The target is a type II toxin-antitoxin system RelE/ParE family toxin from Alphaproteobacteria: MKLRYTLRAATELEEVLSFIDERSPQGARSVKSRIQAVTALLLRYPQAGHPTSKSGIRRMIVYPYPYLIFYRVTETEIVIHGVRHSARRPSSSKPGK

The starting binder is an antibody Fv: VH: QVQLQESGPGLVKPSETLSLTCTVSGFSVSKNIWHWVRQAPGKGLEWLGVIYDPEDTDYNTPFTSRLTISVDTSKNQFSLKLSSVTAADTAVYYCARQYHRALDHWGQGTLVTVSS VL: EIVLTQSPDFQSVTPKEKVTITCRASQSVSRFLHWYQQKPDQSPKLLIKHASTLESGIPSRFSGSGSGTDFTLTINSLEAEDAATYYCQQKFGGPLTFGQGTKLEIK

Here is the predicted structure of the unmutated complex.
């Protein structure tokens, strides 16, 4: 089972960590470490996250931090689709819909 | 050597669809993040949208109902379609690559005029 | 939407002078503020990324500073070739946005 970030998710991760780093460099390192631990857990337990309203997308909290990892499970991969603050609404900016 | 080159009709009639293609060399279109930006004559830069993956696009709010950005991996190209154009859509259109959140490579731009 | 407001809109400058252009964001963009130069009839060219990192091949007379909401682009000892329009840009929150532009002309 392999871990992969979509191009969007990689961008969102950088945004989240940079926003935290502005306030607390140590906080950013701690959140990054927890994200790594959570993604490692998902490789062992792909169904650990909760289903979302979007078919095939699950979410997992980066406890104790207020961040969510959105991901899809395939036969061979855990694909991270997003990293967002838990108080934020799911994205609705998809075009032409 | 990285190059981005816009191509398409320079003249489009009002109410029709503006269609442009960006041909990419030096980078894989499927492994990079691509933007469209335009500039009306004598005006500033206006962001139109981004494509991360074939199924993953974001469009600037004024364009959400008219704009489609797509990729063609077999030709190493990405494209813009803007429907229902008016004279207000007359501009130079640029394609650009995002790297580390900045737009580090730009095409030379192509002028599209919307006129009867 | 994060609005970027540049100041001044236009400046007539003398070669060898120090020139400062500002960009204010309506909300924090952290360090994710970028600067572009556009000469007449040319595509924009990335000068500075992440507020202060000079893009490869850009002369060292260009520098940037700032974080959060207030950013500056500085040209130390202006050269005639620096006559251009300068734009700031963010891609931190919401739609990608540009400032309205600052046009520099040589006196």
């Amino acid at each position: 089972m392999k871990l992969r970030y979509t191009l969007r998710a990689a961008t969102e991760l950088e945004e989240v960590l940079s926003f935290i780093d502005e306030r607390s460099p140590q906080g950013a390192r701690s959140v990054k470490s927890r994200i790594q631990a959570v993604t490692a857990l998902l490789l062992r337990y792909p169904q650990a996250g909760h289903p979302t309203s979007k078919s095939g997308i699950r979410r997992m909290i980066v406890y104790p931090y207020p961040y969510l990892i959105f991901y899809r499970v395939t036969e061979t991969e855990i694909v991270i689709h997003g990293v967002r603050h838990s108080a934020r609404r799911p994205s609705s900016s998809k075009p032409g819909k | 050597q990285v190059q981005l080159q816009e191509s398409g009709p320079g003249l489009v009639k009002p109410s029709e669809t503006l269609s442009l293609t960006c041909t990419v060399s030096g980078f894989s279109v499927s492994k990079n993040i691509w933007h469209w930006v335009r500039q009306a004559p004598g005006k500033g830069l206006e962001w139109l949208g981004v494509i991360y993956d074939p199924e993953d696009t974001d469009y600037n709010t004024p364009f959400t109902s008219r704009l489609t950005i797509s990729v063609d991996t077999s030709k190493n190209q990405f494209s813009l379609k803007l429907s229902s154009v008016t004279a207000a859509d007359t501009a130079v259109y640029y394609c650009a690559r995002q790297y580390h959140r900045a737009l580090d490579h730009w095409g030379q731009g192509t002028l599209v005029t919307v006129s009867s | 939407e994060i609005v970027l407001t540049q100041s001044p809109d236009f400046q007539s400058v003398t070669p060898k002078e120090k020139v400062t252009i500002t960009c204010r964001a309506s909300q924090s963009v952290s360090r994710f503020l970028h600067w572009y130069q556009q000469k007449p009839d040319q595509s924009p060219k990335l000068l500075i990324k992440h507020a202060s990192t000079l893009e490869s091949g850009i002369p060292s007379r260009f520098s940037g500073s700032g974080s959060g909401t207030d950013f500056t682009l500085t040209i130390n000892s202006l050269e005639a070739e620096d006559a251009a329009t300068y734009y700031c840009q963010q891609k931190f929150g919401g739609p990608l946005t540009f400032g309205q532009g600052t046009k520099l002309e040589i006196k």

The site centres on a helical stretch of the target. Heavy Ile33 and heavy Tyr52 cover target Leu7, while heavy Asp56 and heavy Asp58 form salt bridges with target Arg8. Further along, heavy Arg101 meets target Glu14 and Glu15, and the light chain reaches target Ser18, Phe19 and Glu22.

Binder residues are marked heavy or light, and unmarked residues belong to the target. Numbering is sequential along each chain and follows no antibody scheme. All structures and outcomes here are computed predictions, not laboratory measurements.

## Mutant 1: heavy 30 and 101

With heavy p.Ser30Asp and p.Arg101Phe included, the binder is predicted to outbind the starting baseline. Heavy Phe101 gives up the arginine's salt bridge to Glu15 but rests against Thr11, Glu14 and Glu15, whose side-chain carbons may suit a ring. Heavy Asp30 only grazes Leu7. Elsewhere, heavy His100 gains a hydrogen bond to Glu14, light Ser30 meets Phe19, and light Arg31 meets Glu22. Both substitutions are carried forward.

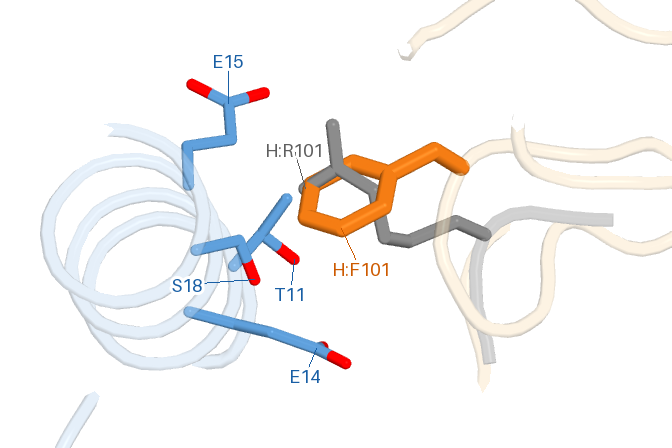
Heavy p.Arg101Phe is shown with the old side chain gray, the new one orange, and target Thr11, Glu14, Glu15 and Ser18 blue. Throughout, dashed lines are the polar contacts of just the one model drawn; some don't hold up in repeat predictions, and the text doesn't count them.

## Mutant 2: heavy 58, light 92

Consider heavy p.Asp58Ser with light p.Phe92Asp. The predicted outcome is a large loss of affinity. In the baseline, heavy Asp58 pairs with Arg8 and light Phe92 lies against Phe19. The mutant cannot be placed reliably, but serine lacks the charge for the first contact, and aspartate lacks the nonpolar surface for the second. The baseline stands.

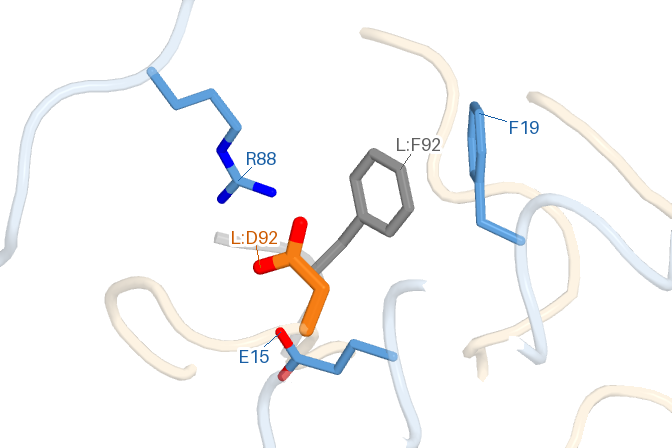
Light p.Phe92Asp is overlaid on the baseline pose beside target Glu15, Phe19 and Arg88.

## Mutant 3: heavy 56, 57 and 100, light 92

In terms of predicted binding, heavy p.Asp56His, p.Thr57Asn and p.His100Arg with light p.Phe92Asp make the binder far inferior to the baseline. No dependable structure emerges. Arg8 loses an acidic partner, Phe19 again loses its aromatic neighbour, and the histidine bonded to Glu14 is replaced. Any of these could contribute, and none of the substitutions is kept.

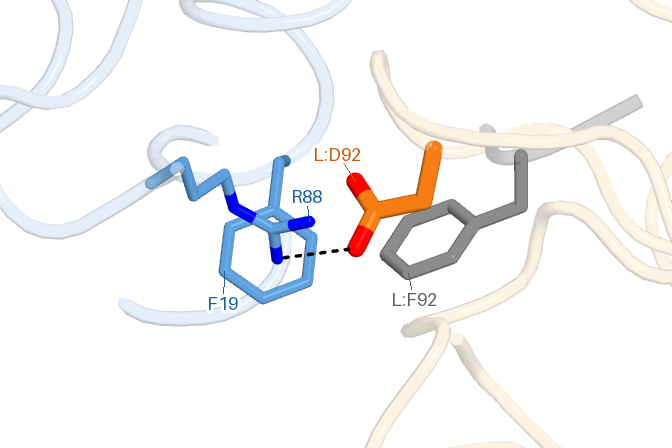
Light p.Phe92Asp appears with target Phe19 and Arg88.

## Mutant 4: heavy 52 and 58

Bearing heavy p.Tyr52Ile and p.Asp58Thr, the binder is expected to bind far less strongly. Heavy Tyr52 spans Leu7 and Arg8 in the baseline, which the shorter isoleucine may not manage, and threonine cannot replace the salt bridge to Arg8. The new contacts are uncertain, and the pair is dropped.

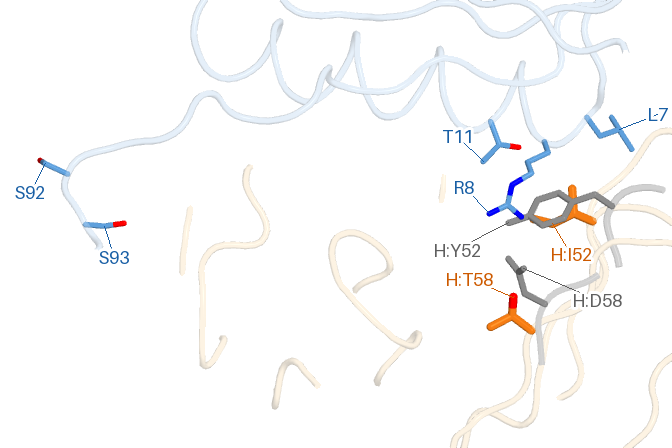
Heavy p.Tyr52Ile and p.Asp58Thr appear with target Leu7, Arg8, Thr11 and Ser93.

## Mutant 5: heavy 33 and 58

The heavy p.Ile33Phe and p.Asp58Tyr mutant is compared with the baseline, and its computed binding is judged far worse. Its position on the target is unresolved. Phenylalanine may crowd Leu7 where isoleucine fits, while tyrosine removes a negative charge beside Arg8. Neither is retained.

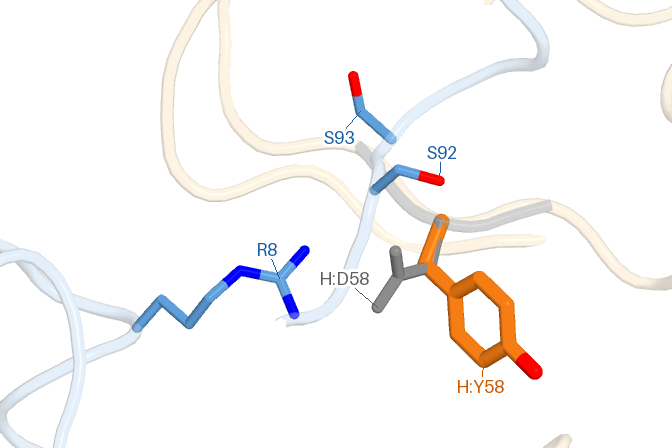
Heavy p.Asp58Tyr is overlaid on the baseline pose beside target Arg8, Ser92 and Ser93.

## Mutant 6: heavy 32, 58 and 101, light 30

As long as heavy p.Asn32Met, p.Asp58Gln and p.Phe101Asn and light p.Ser30Tyr are included, the binder is predicted to underperform the baseline. Heavy Gln58 only brushes Arg8, heavy Asn101 trades broad packing for a hydrogen bond to Glu15, and light Tyr30 keeps Phe19 but loses the bond to Glu22. Heavy position 32 stays marginal. The binder also shifts, parting heavy Tyr52 from Leu7 and light Phe92 from Phe19, so even untouched residues lose contacts. The baseline is unchanged.

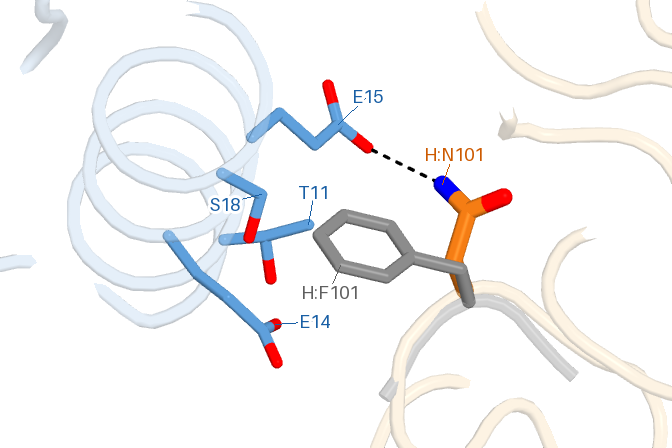
Heavy p.Phe101Asn appears with target Thr11, Glu14, Glu15 and Ser18.

## Mutant 7: heavy 56, 59 and 101, light 31

Take heavy p.Asp56Tyr, p.Tyr59Leu and p.Phe101Gln with light p.Arg31His. The predicted outcome is a large loss of affinity. The set removes a charged partner of Arg8, the ring over Thr11, Glu14 and Glu15, and the arginine against Glu22. With no trustworthy structure, the cause stays open, and the set is discarded.

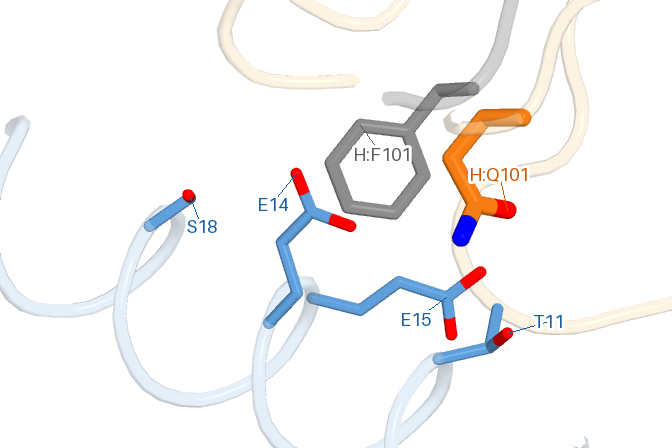
Heavy p.Phe101Gln appears with target Thr11, Glu14, Glu15 and Ser18.

## Mutant 8: heavy 52 and 55

In modelled binding, heavy p.Tyr52Asn and p.Glu55Phe leave the binder far inferior to the baseline, with no clear placement. Heavy Glu55 has no stable target contact to lose, so suspicion falls on removing the ring over Leu7 and Arg8, although the new phenylalanine could also interfere. Both are set aside.

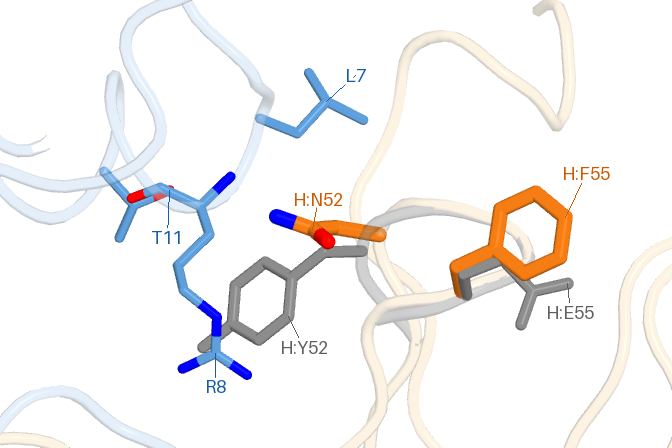
Heavy p.Tyr52Asn and p.Glu55Phe are overlaid on the baseline pose beside target Leu7, Arg8 and Thr11.

## Mutant 9: heavy 33 and 57, light 31 and 91

Bearing heavy p.Ile33Leu and p.Thr57His with light p.Arg31Lys and p.Lys91Thr, the binder is predicted to bind far less strongly. The changes facing Leu7 and Glu22 are conservative, and heavy Thr57 and light Lys91 scarcely reach the target. These contacts do not explain so large a loss, and the new ones cannot be determined. The baseline remains.

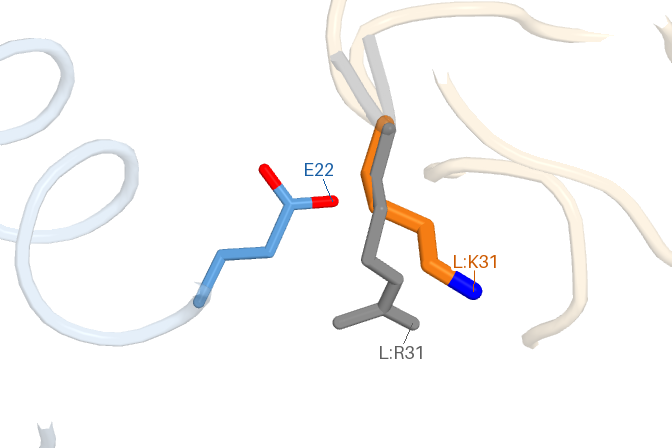
Light p.Arg31Lys is overlaid on the baseline pose beside target Glu22.

## Mutant 10: heavy 57, light 30

The mutant with heavy p.Thr57Pro and light p.Ser30Gly is set against the baseline, and its computed binding is judged better. Heavy Pro57 only skims Arg8, and light Gly30 gives up packing against Phe19 and a hydrogen bond to Glu22. However, heavy Asp53 now settles against Thr6 and Leu7 and hydrogen bonds to the Leu7 backbone, while heavy Asp56 keeps its salt bridge to Arg8 but loses its packing there. Proline and glycine both alter backbone preferences, so the benefit may come from loop shape. Both enter the baseline.

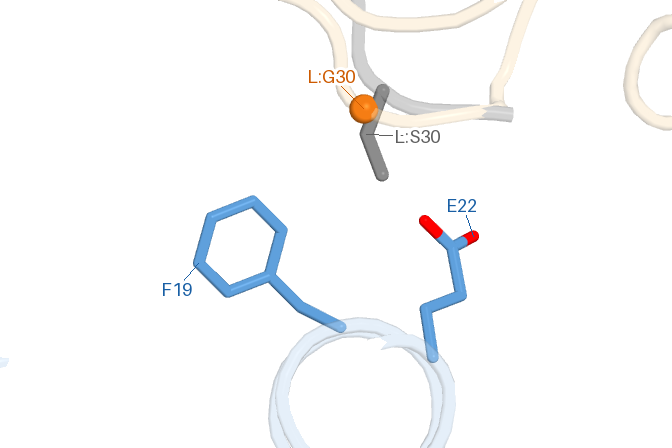
Light p.Ser30Gly appears with target Phe19 and Glu22.

## Mutant 11: heavy 101, light 31

With heavy p.Phe101Tyr and light p.Arg31Asn included, the binder is expected to fall far below the baseline. The added hydroxyl may fit poorly where heavy Phe101 meets the helix, and asparagine may not reproduce the packing of light Arg31 against Glu22. No reliable structure distinguishes these possibilities, and neither substitution is kept.

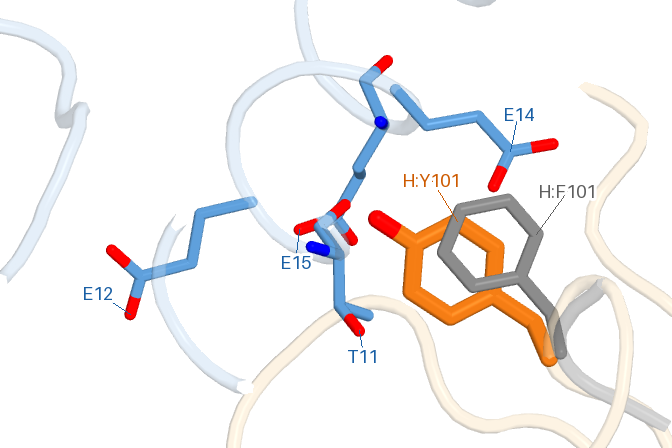
Heavy p.Phe101Tyr is overlaid on the baseline pose beside target Thr11, Glu12, Glu14 and Glu15.

## Mutant 12: heavy 56, light 31

Consider heavy p.Asp56Glu with light p.Arg31His. The predicted outcome is a large loss of affinity, with the complex unresolved. Glutamate preserves the charge facing Arg8, but its extra length may spoil the geometry. Alternatively, histidine may disturb the packing and backbone hydrogen bond between light Arg31 and Glu22. The baseline holds.

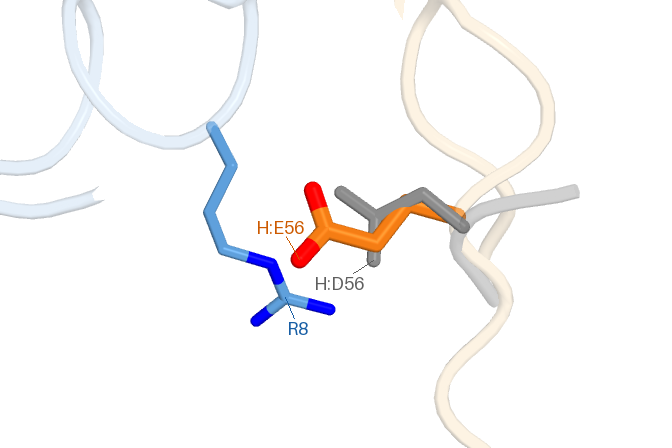
Heavy p.Asp56Glu is overlaid on the baseline pose beside target Arg8.

## Mutant 13: heavy 101, light 31

In terms of predicted binding, heavy p.Phe101Arg and light p.Arg31Phe make the binder far inferior to the baseline. Locally, both look plausible: heavy Arg101 bonds to the Glu14 backbone and lies against Glu15, while light Phe31 meets Phe19 and Glu22. Yet the Thr11 packing disappears, heavy Tyr52 leaves Leu7, and heavy Asp53 loses its Thr6 contact and its bond to Leu7. These losses may outweigh the gains, and the pair is dropped.

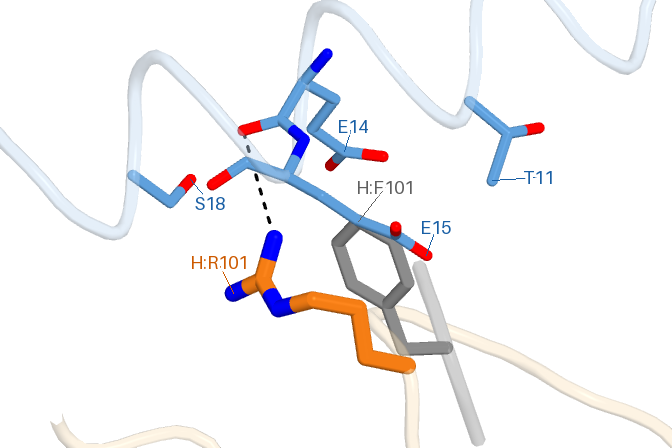
Heavy p.Phe101Arg appears with target Thr11, Glu14, Glu15 and Ser18.

## Mutant 14: heavy 101, light 30

Bearing the reversions heavy p.Phe101Arg and light p.Gly30Ser, the binder is predicted to bind less strongly. Heavy Arg101 forms a salt bridge with Glu14, but heavy His100 loses its hold on that residue and heavy Asp53 leaves Thr6. Light Ser30 makes only glancing contacts. The new salt bridge apparently does not repay what is lost, and the baseline stays.

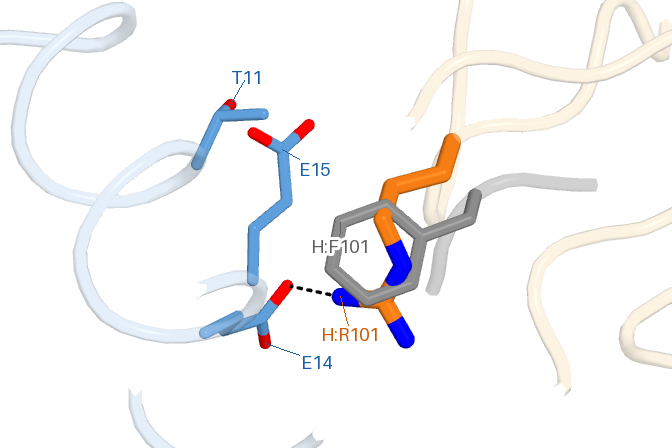
Heavy p.Phe101Arg appears with target Thr11, Glu14 and Glu15.

## Mutant 15: heavy 30, 32 and 101, light 93

The mutant combining heavy p.Asp30Glu, p.Asn32Val and p.Phe101Val with light p.Gly93Gln is compared with the baseline, and its computed binding is judged far worse. No convincing complex forms. The first two positions scarcely reach Leu7, but valine probably covers less helix than heavy Phe101, and replacing light Gly93 may strain the backbone that bonds to Glu15. Nothing is carried forward.

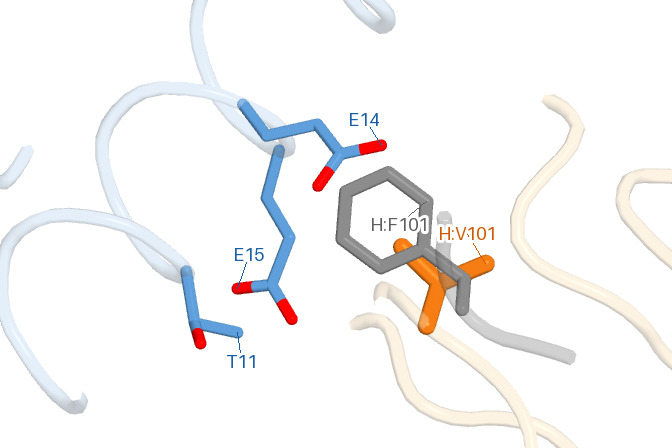
Heavy p.Phe101Val appears with target Thr11, Glu14 and Glu15.

## Mutant 16: heavy 54 and 55, light 32 and 92

As long as heavy p.Pro54Glu and p.Glu55Asp and light p.Phe32Asn and p.Phe92Tyr are included, the binder is predicted to outbind the baseline. Heavy Glu54 forms a salt bridge with Arg4 where proline has no lasting contact, and heavy Asp56 again lies against Arg8. Heavy position 55 remains unengaged. Light Tyr92 keeps a ring against Phe19, though no longer against Glu15. Light Asn32 gives up packing along Glu15, Ser18 and Phe19, and light Arg31 releases Glu22. The heavy-chain gains may outweigh these losses, but no substitution is tested alone. All four are kept.

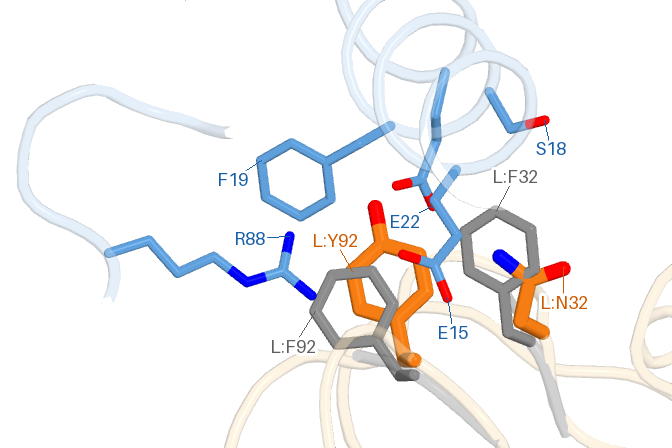
Light p.Phe92Tyr and p.Phe32Asn appear with target Glu15, Ser18, Phe19, Glu22 and Arg88.

## Mutant 17: heavy 53, 58 and 100, light 92

Take heavy p.Asp53Tyr, p.Asp58Tyr and p.His100Tyr with light p.Tyr92Trp. The predicted outcome is a large loss of affinity. Bulkier rings replace partners of Thr6, Leu7, Arg8, Glu14 and Phe19. Crowding and lost polar bonds are plausible causes, though the bound arrangement is uncertain. The baseline is retained.

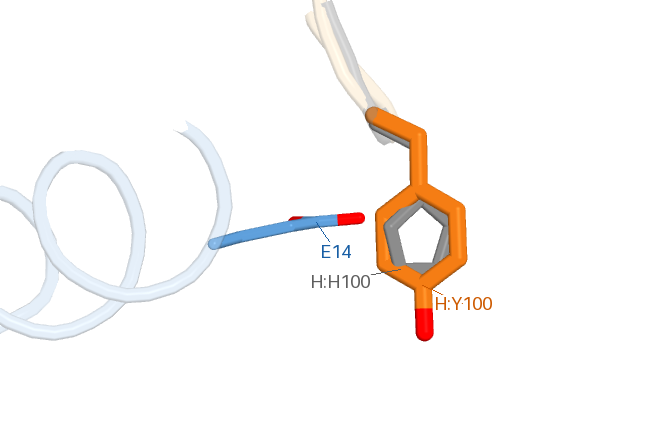
Heavy p.His100Tyr is overlaid on the baseline pose beside target Glu14.

## What the target wants

Mutant 16 is the best design overall, with predicted binding far better than the start: VH: QVQLQESGPGLVKPSETLSLTCTVSGFSVDKNIWHWVRQAPGKGLEWLGVIYDEDDPDYNTPFTSRLTISVDTSKNQFSLKLSSVTAADTAVYYCARQYHFALDHWGQGTLVTVSS VL: EIVLTQSPDFQSVTPKEKVTITCRASQSVGRNLHWYQQKPDQSPKLLIKHASTLESGIPSRFSGSGSGTDFTLTINSLEAEDAATYYCQQKYGGPLTFGQGTKLEIK

It carries heavy p.Ser30Asp, p.Pro54Glu, p.Glu55Asp, p.Thr57Pro and p.Arg101Phe, with light p.Ser30Gly, p.Phe32Asn and p.Phe92Tyr.

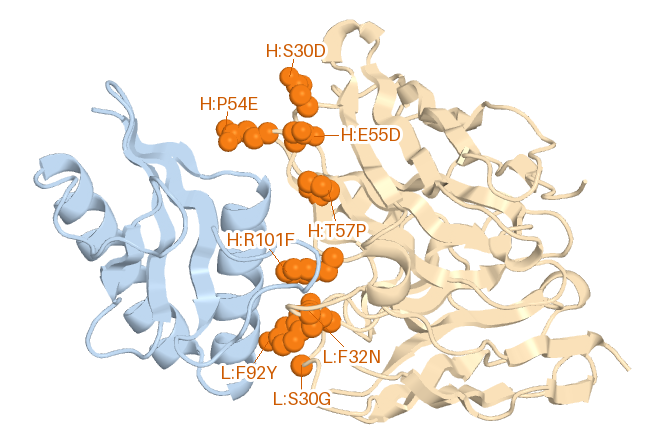
The final complex shows the target in pale blue, the binder in pale orange, and side chains that differ from the start as orange spheres.

The predictions favor an acidic heavy-chain loop facing the target's arginines: heavy Glu54 for Arg4, and heavy Asp56 and Asp58 for Arg8. Nearby, heavy Asp53 bonds to the Leu7 backbone, while heavy Ile33 and Tyr52 supply nonpolar contact with that residue. Along the helix, they favor heavy His100 bonding to Glu14, heavy Phe101 covering Thr11, Glu14 and Glu15, and phenylalanine or tyrosine at light 92 against Phe19. Light Gly93 adds backbone hydrogen bonds to Glu15 and Arg88.

They disfavor neutralizing the partners of Arg8, removing the ring at heavy 52 or light 92, and replacing heavy Phe101, even with an arginine that complements the nearby glutamates. Every mutant altering light Arg31 also fares poorly, although its Glu22 contacts are absent from the final design. Because all the substitutions come in combinations, these preferences for single positions remain inferences.